# Reading a Binding Interface Through Successive Edits: An Antibody Against a DUF2795 Domain-Containing Protein

The target is a DUF2795 domain-containing protein, and its sequence is: MAKANPVEIQKHLKGMDYPASKQELVQHAQKQGADRKVLSLLEQLPDNEEFENPTDVNKAISEIE

The starting antibody Fv, numbered sequentially along each chain, is: VH: EVQLLESGGGLVQPGGSLRLSCAASGFTLSDYSMSWVRQAPGKGLEWVSAIRLYRGRTYYADSVKGRFTISRDNSKNTLYLQMNSLRDEDTAVYYCAKTYGVGKDDYSIDWGQGTLVTVSS VL: DIQMTQSPSSLSASVGDRVTITCQASQDILDNLNWYQQRPGKAPKLLIFEADKLKTGVPSRFSGSGSGTDFTFTISSLQPEDIATYYCQQIFSRPYTFGQGTKLEIK

Predicted complex (target, then binder):
């Protein structure tokens, strides 16, 4: 399964105002023009968490598998 | 042309209240996260509060939590900071700042000219 | 909170000099660092975002570098209009803290 790397995901999260929920990350990435692969990864993040910073998002993405 | 014009500063006694306004022109305020940043005389910059683009969530520095309230009126394209229970350490120039917006790679940050708040007996 | 430490706190240089200011974060902030110029009596102005990206309209003598915890701001050839206080700010996590500032003066 091909996954976008953390660099590609963070490209679409520039300007994100943390802390952020999964829904906010997805909405922001959509408005920043993220493709289906990036959006699919963000949609797999835990629903009931807030991410405090970009590194927390990267860590959570790396744990999807 | 982006412009931010702060107003509402002045002299107030400790325990008093002020409401700051930031009139925005050249952009739609609801498309951006907005912040208040302050600078005490002769000191550096201190972030105070933000209202986020998404869902309008608000955030506060620990030093002002429970005393300050950020809000906006999109019909007037204006950001507000309600400051209650003012203390001597709140004396500063208060800047309004436009921060990151939607749908662009340009992470432009624009600042107003500031408005002075003096808290003194 | 992430502490941002600038060095030096002040400096004096001649027109044409290369000027270097550093900023150190108390934890890894990736490239989430902005540099601002504040002229006396004026509001801050963004010069550099994402550690090394020059904002449109900013003269090319200004540059930034670094990632992680150590960041550098450079003016390649100091001009008289560059007299200001310079600030770094992390935008990695709230609160988005600023460095203490570096006051730059012309000899």
């Amino acid at each position: 399964m091909a996954k976008a790397n953390p660099v590609e995901i963070q490209k679409h999260l520039k300007g994100m105002d943390y802390p952020a929920s999964k829904q906010e990350l997805v909405q922001h990435a959509q408005k920043q023009g993220a493709d289906r692969k990036v959006l699919s990864l963000l949609e797999q993040l835990p629903d009931n968490e807030e991410f405090e910073n970009p590194t927390d998002v990267n860590k959570a993405i790396s744990e999807i598998e | 042309e982006v412009q931010l014009l702060e107003s509402g500063g002045g002299l107030v006694q400790p325990g008093g209240s002020l409401r700051l306004s930031c009139a925005a022109s050249g952009f739609t305020l609801s498309d951006y996260s907005m912040s208040w940043v302050r600078q005490a005389p002769g000191k550096g910059l201190e972030w105070v509060s933000a209202i986020r683009l998404y869902r309008g969530r608000t955030y506060y520095a620990d030093s002002v939590k429970g005393r300050f309230t950020i809000s906006r009126d999109n019909s007037k394209n204006t950001l507000y900071l309600q400051m209650n229970s003012l203390r001597d350490e709140d004396t500063a120039v208060y800047y309004c700042a436009k921060t990151y917006g939607v749908g662009k790679d340009d992470y432009s940050i624009d600042w107003g000219q500031g408005t002075l708040v003096t808290v003194s007996s | 909170d992430i502490q941002m430490t600038q060095s030096p706190s002040s400096l004096s240089a001649s027109v044409g000099d290369r000027v270097t200011i550093t900023c150190q974060a108390s934890q890894d902030i990736l490239d989430n660092l902005n540099w601002y110029q504040q002229r006396p009596g004026k509001a801050p102005k963004l010069l550099i975002f994402e550690a090394d990206k020059l904002k449109t309209g900013v003269p090319s003598r200004f540059s930034g570098s670094g990632s992680g915890t150590d960041f550098t701001f450079t003016i390649s050839s100091l001009q008289p209009e560059d007299i200001a206080t310079y600030y770094c700010q992390q935008i990695f996590s709230r609160p988005y803290t600023f460095g203490q500032g570096t006051k730059l003066e012309i000899k």

All structures here are computer models, and every effect on binding is an estimate from them that has not been tested by experiment.

## 1. Heavy D105Q + light F92L + light Y96F

Binding of the first mutant, carrying heavy D105Q, light F92L and light Y96F, was predicted to be worse than that of the parent sequence, here the starting antibody. In the parent, light F92 (CDR-L3) packed on target N53, P54 and T55, while the side chain of light Y96 (CDR-L3) hydrogen-bonded to D17 and to the backbone of Y18. Heavy D105 (CDR-H3) only grazed Q32. The mutant's model was too uncertain to show new contacts. Phenylalanine has no hydroxyl, so F96 probably could not replace the hydrogen bonds of Y96. The parent was kept.

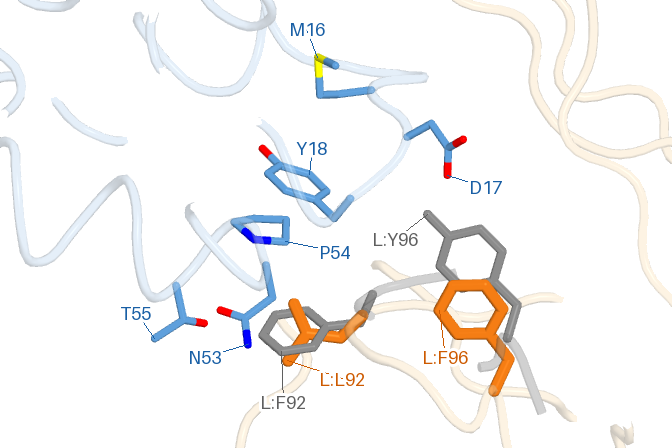
Light F92L and Y96F beside target residues M16, D17, Y18, N53, P54 and T55; old side chains are gray, new ones orange and target residues blue. Only one of the repeated predictions is pictured each time, with dashes for its possible hydrogen bonds; the discussion ignores those that don't recur across predictions.

## 2. Heavy Y107L + light F92I

With heavy Y107L and light F92I in place, the mutant was expected to underperform the parent sequence. Heavy Y107 (CDR-H3) had packed on target K14 and G15, and its side chain had hydrogen-bonded to the backbone of K14. Light F92 had covered N53, P54 and T55. How the new residues sat could not be read reliably. Leucine cannot form a side-chain hydrogen bond and isoleucine has no aromatic ring, so either edit may have contributed. The parent stayed unchanged.

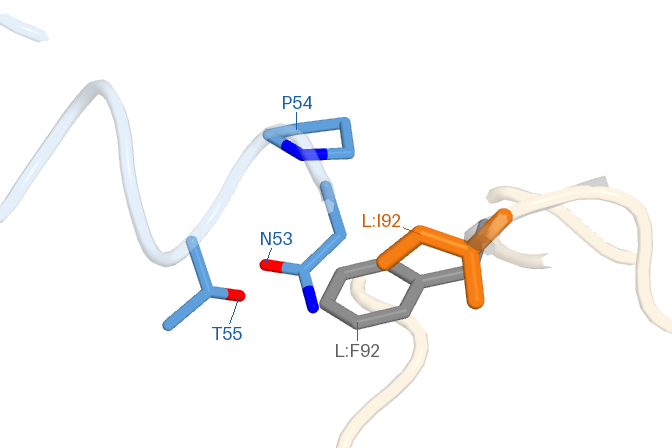
Light F92I beside target residues N53, P54 and T55.

## 3. Heavy R52S + heavy Y100N

Once heavy R52S and Y100N were made, the modelled interaction with the target was undermined. Heavy R52 (CDR-H2) had been a busy residue: its side chain hydrogen-bonded to the backbone of target D17 and P19, packed on P19 and formed a salt bridge with E24. Heavy Y100 (CDR-H3) packed on G15. The mutant's contacts remained unresolved. Serine is short and uncharged, so it could not have kept the salt bridge, a likely part of the cost. Neither edit was carried forward.

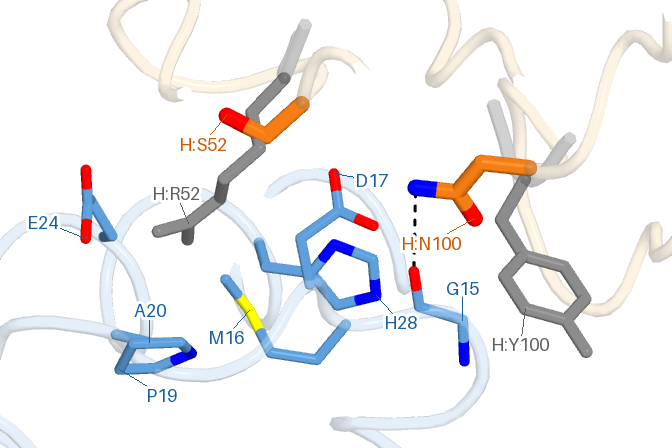
Heavy R52S and Y100N beside target residues G15, M16, D17, P19, A20, E24 and H28.

## 4. Heavy S33T + heavy Y100R

Heavy S33T and Y100R together were predicted to render the binder less potent than the parent sequence. Heavy S33 (CDR-H1) had hydrogen-bonded to target D17, and heavy Y100 had packed on G15. The model gave no dependable view of their replacements. Threonine keeps the hydroxyl but adds bulk, while arginine swaps an aromatic ring for a long, charged chain. Either change may have disturbed the fit, and this mutant cannot separate them. The parent was retained.

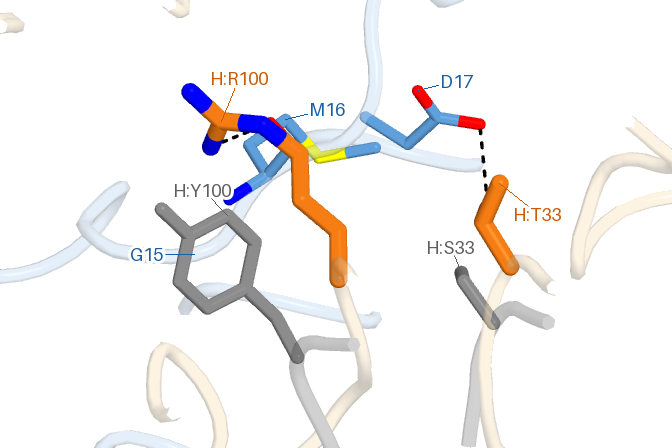
Heavy S33T and Y100R beside target residues G15, M16 and D17.

## 5. Heavy Y59G + light D31N

Binding of the mutant with heavy Y59G and light D31N was predicted to be worse than that of the parent sequence. Heavy Y59 (CDR-H2) had packed on target P19, and light D31 (CDR-L1) had formed a salt bridge with K14. The new arrangement was not modelled with confidence. Glycine has no side chain to pack with, and asparagine has no charge to pair with lysine, so both edits plausibly removed something useful. The parent remained in place.

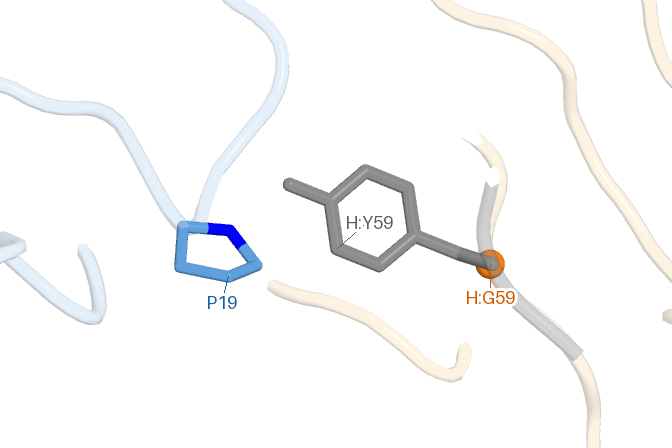
Heavy Y59G beside target residue P19.

## 6. Heavy Y54H + light L30T

As long as heavy Y54H and light L30T were included, the binder was expected to underperform the parent sequence. Heavy Y54 (CDR-H2) had packed on target M16 and E24; light L30 (CDR-L1) had made only slight contact with P54, T55 and N58. No trustworthy contacts could be assigned to the mutant. Histidine is smaller and more polar than tyrosine, which may have weakened the packing, though the threonine could also have played a part. Both edits were dropped.

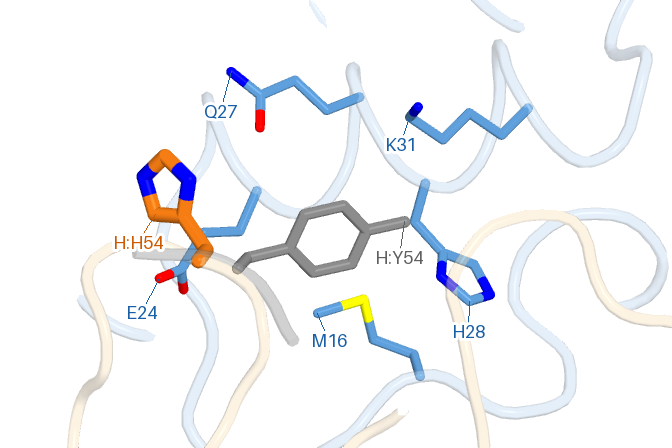
Heavy Y54H, laid onto the earlier design's pose, beside target residues M16, E24, Q27, H28 and K31.

## 7. Heavy R57M + heavy Y107Q + light Y96G

Once heavy R57M, heavy Y107Q and light Y96G were made, the interaction with the target was predicted to be weakened. Heavy R57 (CDR-H2) had formed a salt bridge with target E50. Heavy Y107 had contacted K14 and G15, and light Y96 had hydrogen-bonded to D17 and the Y18 backbone. The replacements could not be placed securely. Methionine carries no charge and glycine no side chain, so the loss probably had more than one source. The parent was unchanged.

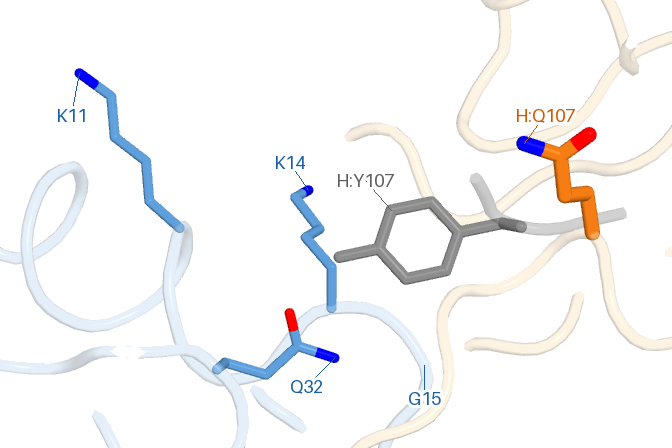
Heavy Y107Q beside target residues K11, K14, G15 and Q32.

## 8. Heavy Y100F + heavy Y107F + light F92L

Heavy Y100F, heavy Y107F and light F92L were predicted to make the binder less potent against the target than the parent sequence. Both heavy-chain edits kept an aromatic ring and removed a hydroxyl; at position 107, that hydroxyl had been available to hydrogen-bond to the backbone of target K14. Light F92L again replaced the ring packed on N53, P54 and T55. The model was too unsure to show which contacts survived, so the cost cannot be divided among the three. The parent was kept.

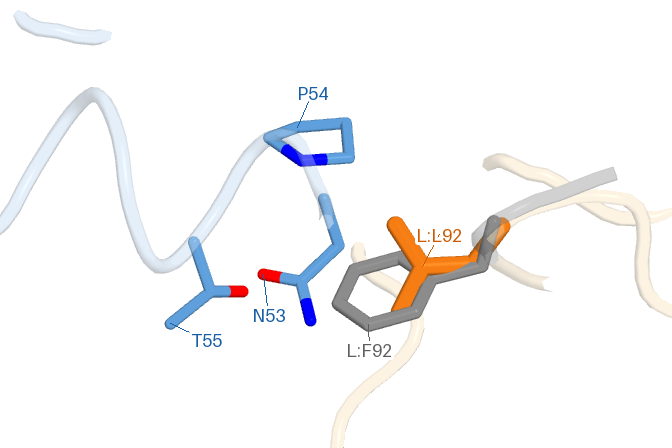
Light F92L beside target residues N53, P54 and T55.

## 9. Heavy R52K + heavy Y107D

Binding of the mutant with heavy R52K and Y107D was predicted to be on par with that of the parent sequence. This model was clear enough to compare. The side chain of heavy K52 kept the hydrogen bonds to the backbone of target D17 and P19 and the salt bridge with E24, while its packing moved from P19 to D17. Heavy D107 held no lasting contact. Lysine probably served because it preserves arginine's positive charge and reach. Why losing the Y107 contacts cost so little is not explained by the model. With no gain, neither edit was carried forward.

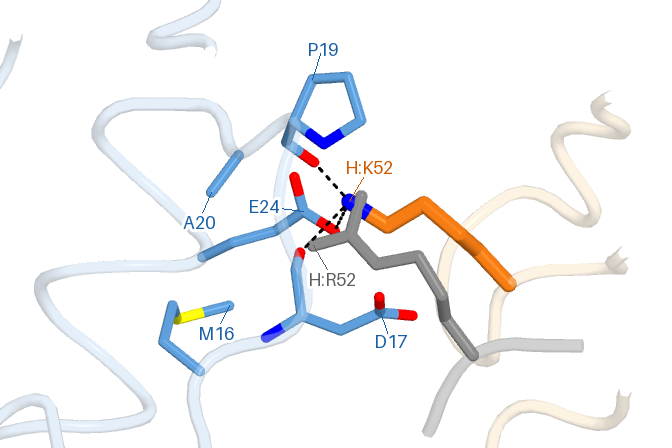
Heavy R52K beside target residues M16, D17, P19, A20 and E24.

## 10. Heavy Y54K + heavy G103P + light L30H

With heavy Y54K, heavy G103P and light L30H, the mutant was expected to underperform the parent sequence. Heavy Y54 had packed on target M16 and E24. Heavy G103 (CDR-H3) had lightly touched Q32, and light L30 had lain at the margin near P54, T55 and N58. The new contacts were left undefined. Proline is far more rigid than glycine and may have disturbed the loop, but the lysine and histidine are equally open to suspicion. The parent stayed as it was.

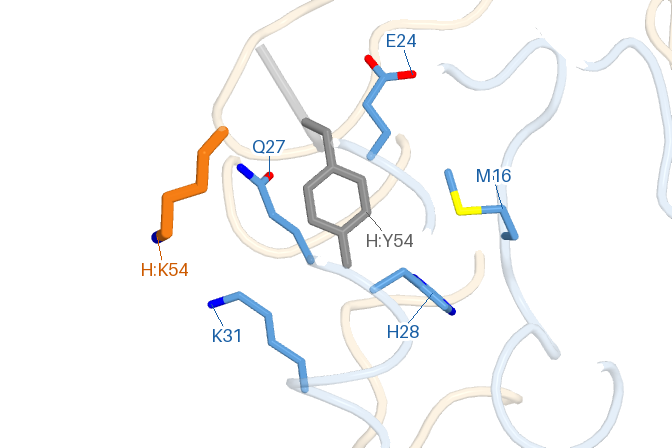
Heavy Y54K, laid onto the earlier design's pose, beside target residues M16, E24, Q27, H28 and K31.

## 11. Heavy R57A + light D31Y

Once heavy R57A and light D31Y were made, the modelled interaction with the target was undermined. Each edit replaced one side of a salt bridge: heavy R57 had paired with target E50, and light D31 with K14. The mutant's own contacts could not be established. Neither alanine nor tyrosine carries the charge needed for these pairings, which probably accounts for at least some of the loss. Neither edit was adopted.

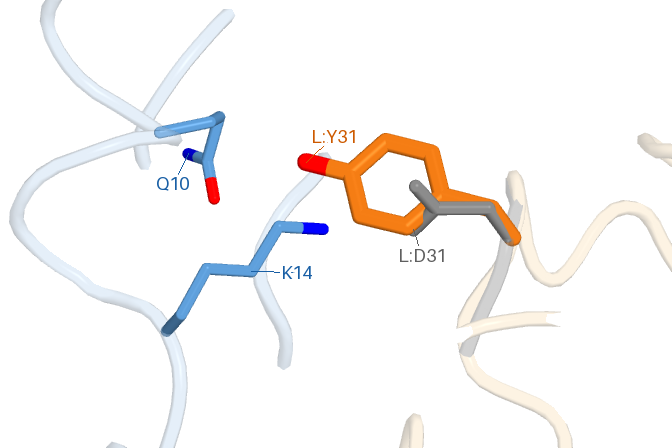
Light D31Y, laid onto the earlier design's pose, beside target residues Q10 and K14.

## 12. Heavy Y59H + light E50Q + light Y96F

The combination of heavy Y59H, light E50Q and light Y96F was predicted to leave the binder less potent than the parent sequence. Heavy Y59 had packed on target P19, light E50 (CDR-L2) on K14, and light Y96 had hydrogen-bonded to D17 and the backbone of Y18. The altered interface could not be read with assurance. Glutamine removes a negative charge beside a lysine, and phenylalanine removes a hydroxyl; both are plausible costs, but not separable ones. The parent was retained.

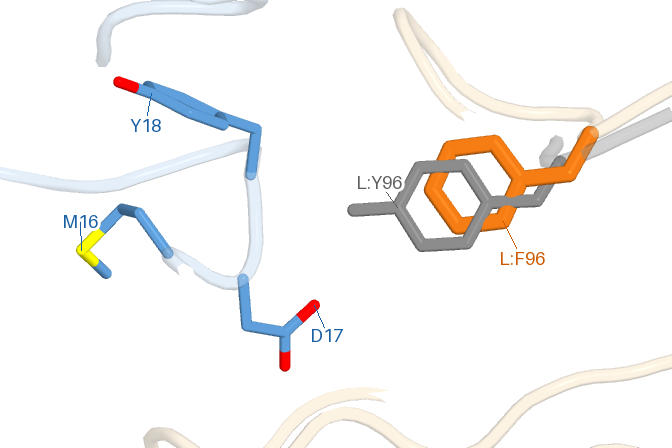
Light Y96F beside target residues M16, D17 and Y18.

## 13. Heavy R55L + light D31E + light S93R

Binding of the mutant with heavy R55L, light D31E and light S93R was predicted to be worse than that of the parent sequence. Light D31 had formed a salt bridge with target K14. Heavy R55 (CDR-H2) had made marginal contact with S21, E24 and E50, as had light S93 (CDR-L3) with E52 and N53. No firm new contacts emerged. Glutamate keeps the negative charge but is longer, so charge alone may not satisfy position 31; the other edits leave that uncertain. The parent was unchanged.

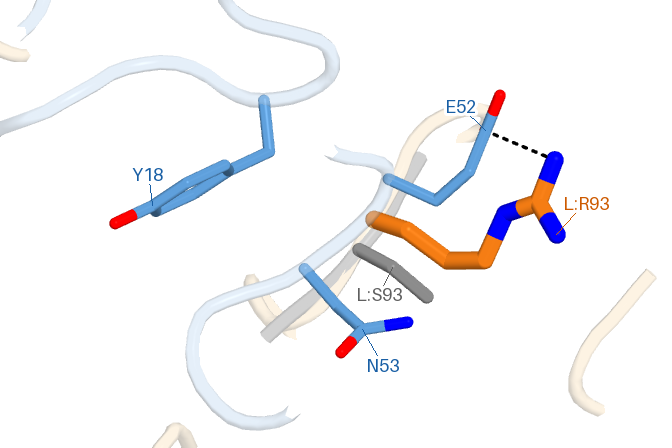
Light S93R beside target residues Y18, E52 and N53.

## 14. Heavy Y107S + light Y96S

As long as heavy Y107S and light Y96S were included, the binder was expected to underperform the parent sequence. Heavy Y107 had packed on target K14 and G15 and hydrogen-bonded to the K14 backbone, while light Y96 had hydrogen-bonded to D17 and the Y18 backbone. The model did not settle where the serines lay. Serine retains a hydroxyl but loses the aromatic ring and its reach, a probable handicap at one or both sites. Both edits were set aside.

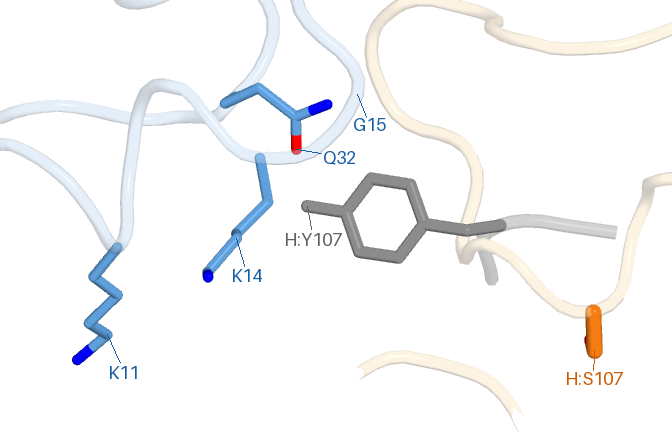
Heavy Y107S, laid onto the earlier design's pose, beside target residues K11, K14, G15 and Q32.

## 15. Heavy R52K + heavy Y100L + light Y96W

Once heavy R52K, heavy Y100L and light Y96W were made, the interaction with the target was predicted to be greatly strengthened. Heavy K52 kept its hydrogen bonds to the backbone of target D17 and P19 and its salt bridge with E24. Heavy L100 moved its packing from G15 to D17, and light W96 gave up the tyrosine's hydrogen bonds to pack on D17 as well. Elsewhere, heavy V102 gained packing on Q27, heavy D105 on K14, and the backbone of heavy G103 a hydrogen bond to H28; heavy Y107 lost its contacts with K14. Tryptophan's larger aromatic surface may have repaid the lost hydrogen bonds, but the three edits were not separated. All three were carried forward into a new parent sequence.

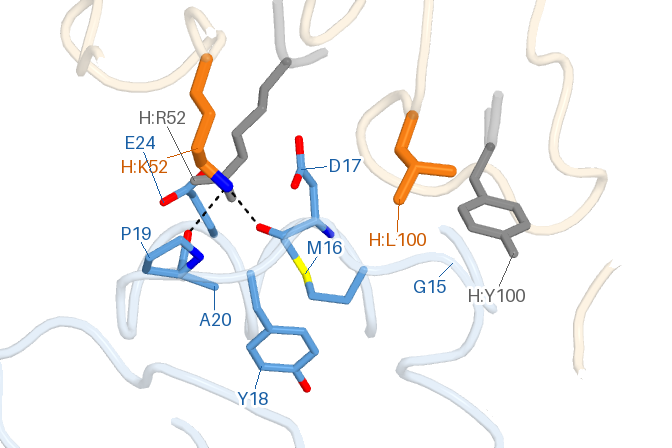
Heavy R52K and Y100L beside target residues G15, M16, D17, Y18, P19, A20 and E24.

## 16. Heavy G101N + light F92P + light R94L

Heavy G101N, light F92P and light R94L were predicted to render the binder far less potent than the new parent sequence. Light R94 (CDR-L3) had formed a salt bridge with target D17, hydrogen-bonded to the Y18 backbone and packed on P19; L94 kept only the packing. Light P92 touched Y18 and P54 but no longer N53 or T55, and heavy N101 (CDR-H3) held no stable contact. New light-chain contacts with Q10, P54 and T55 did not compensate. Losing arginine's charge beside D17 was probably costly, though its share is unknown. The parent was kept.

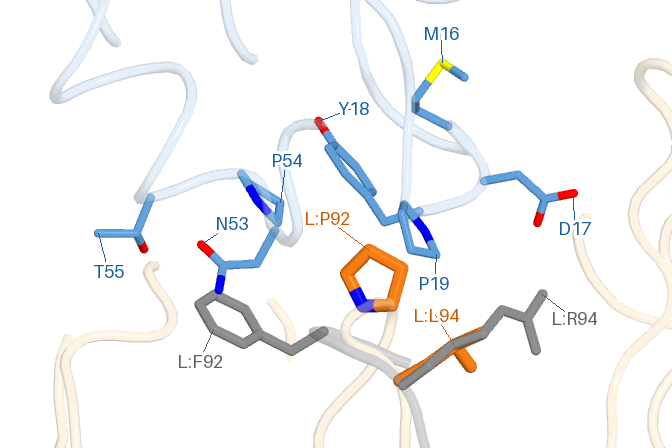
Light F92P and R94L beside target residues M16, D17, Y18, P19, N53, P54 and T55.

## 17. Heavy R57K + light R94K

Binding of the mutant with heavy R57K and light R94K was predicted to be better than that of the parent sequence. Heavy K57 preserved both the packing and the salt bridge with target E50. Light K94 kept the salt bridge with D17 and the hydrogen bond to the Y18 backbone but gave up packing on P19, while light L30 gained packing on P54. Lysine probably worked because it retains the positive charge; the contacts do not clearly explain why it improved on arginine. Both edits were carried forward.

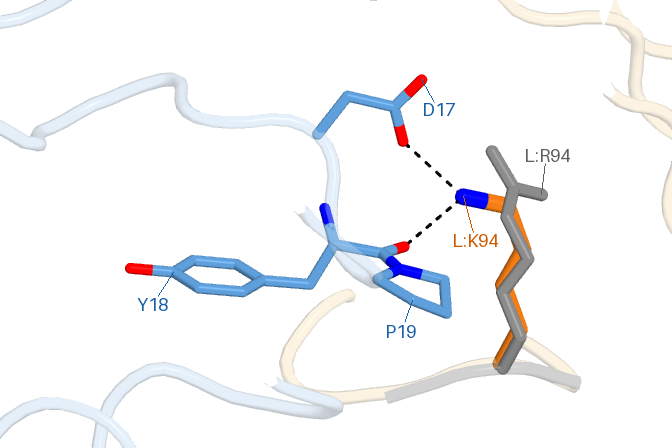
Light R94K beside target residues D17, Y18 and P19.

## The Best Design

The best design was this last mutant, predicted to bind far better than the starting antibody. It carries heavy R52K, R57K and Y100L with light R94K and Y96W: VH: EVQLLESGGGLVQPGGSLRLSCAASGFTLSDYSMSWVRQAPGKGLEWVSAIKLYRGKTYYADSVKGRFTISRDNSKNTLYLQMNSLRDEDTAVYYCAKTLGVGKDDYSIDWGQGTLVTVSS VL: DIQMTQSPSSLSASVGDRVTITCQASQDILDNLNWYQQRPGKAPKLLIFEADKLKTGVPSRFSGSGSGTDFTFTISSLQPEDIATYYCQQIFSKPWTFGQGTKLEIK

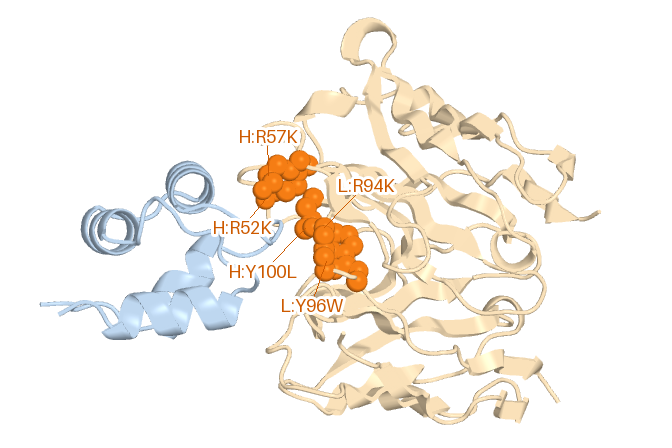
The whole final complex, with the target pale blue, the binder pale orange and the side chains that differ from the start shown as orange spheres.

## What This Target Wants from a Binder

The predictions favor positive side chains facing the target's acidic residues: heavy 52 toward E24, heavy 57 toward E50 and light 94 toward D17. Lysine was accepted at all three, whereas the uncharged replacements tried there came with losses. In return, light D31 appears to suit target K14. Asparagine, tyrosine and even glutamate accompanied worse predictions, though always alongside other edits.

Around D17, the predictions favor tryptophan at light 96 and leucine at heavy 100, but only as part of a set that included heavy R52K. Phenylalanine, glycine and serine at light 96 all appeared in weaker mutants, as did asparagine, arginine and phenylalanine at heavy 100.

Light F92 is best left aromatic against N53, P54 and T55: leucine, isoleucine and proline each came with a loss. Tyrosine at heavy 54 and 59 also looks worth keeping, for packing on E24 and P19 respectively. Heavy 107 is less certain, since aspartate was tolerated beside heavy R52K while four other replacements accompanied losses.

What to avoid, then, is removing charge opposite D17, E24, E50 or K14, or trimming the aromatic residue over P54. Because every mutant combined edits, these are leanings rather than isolated effects.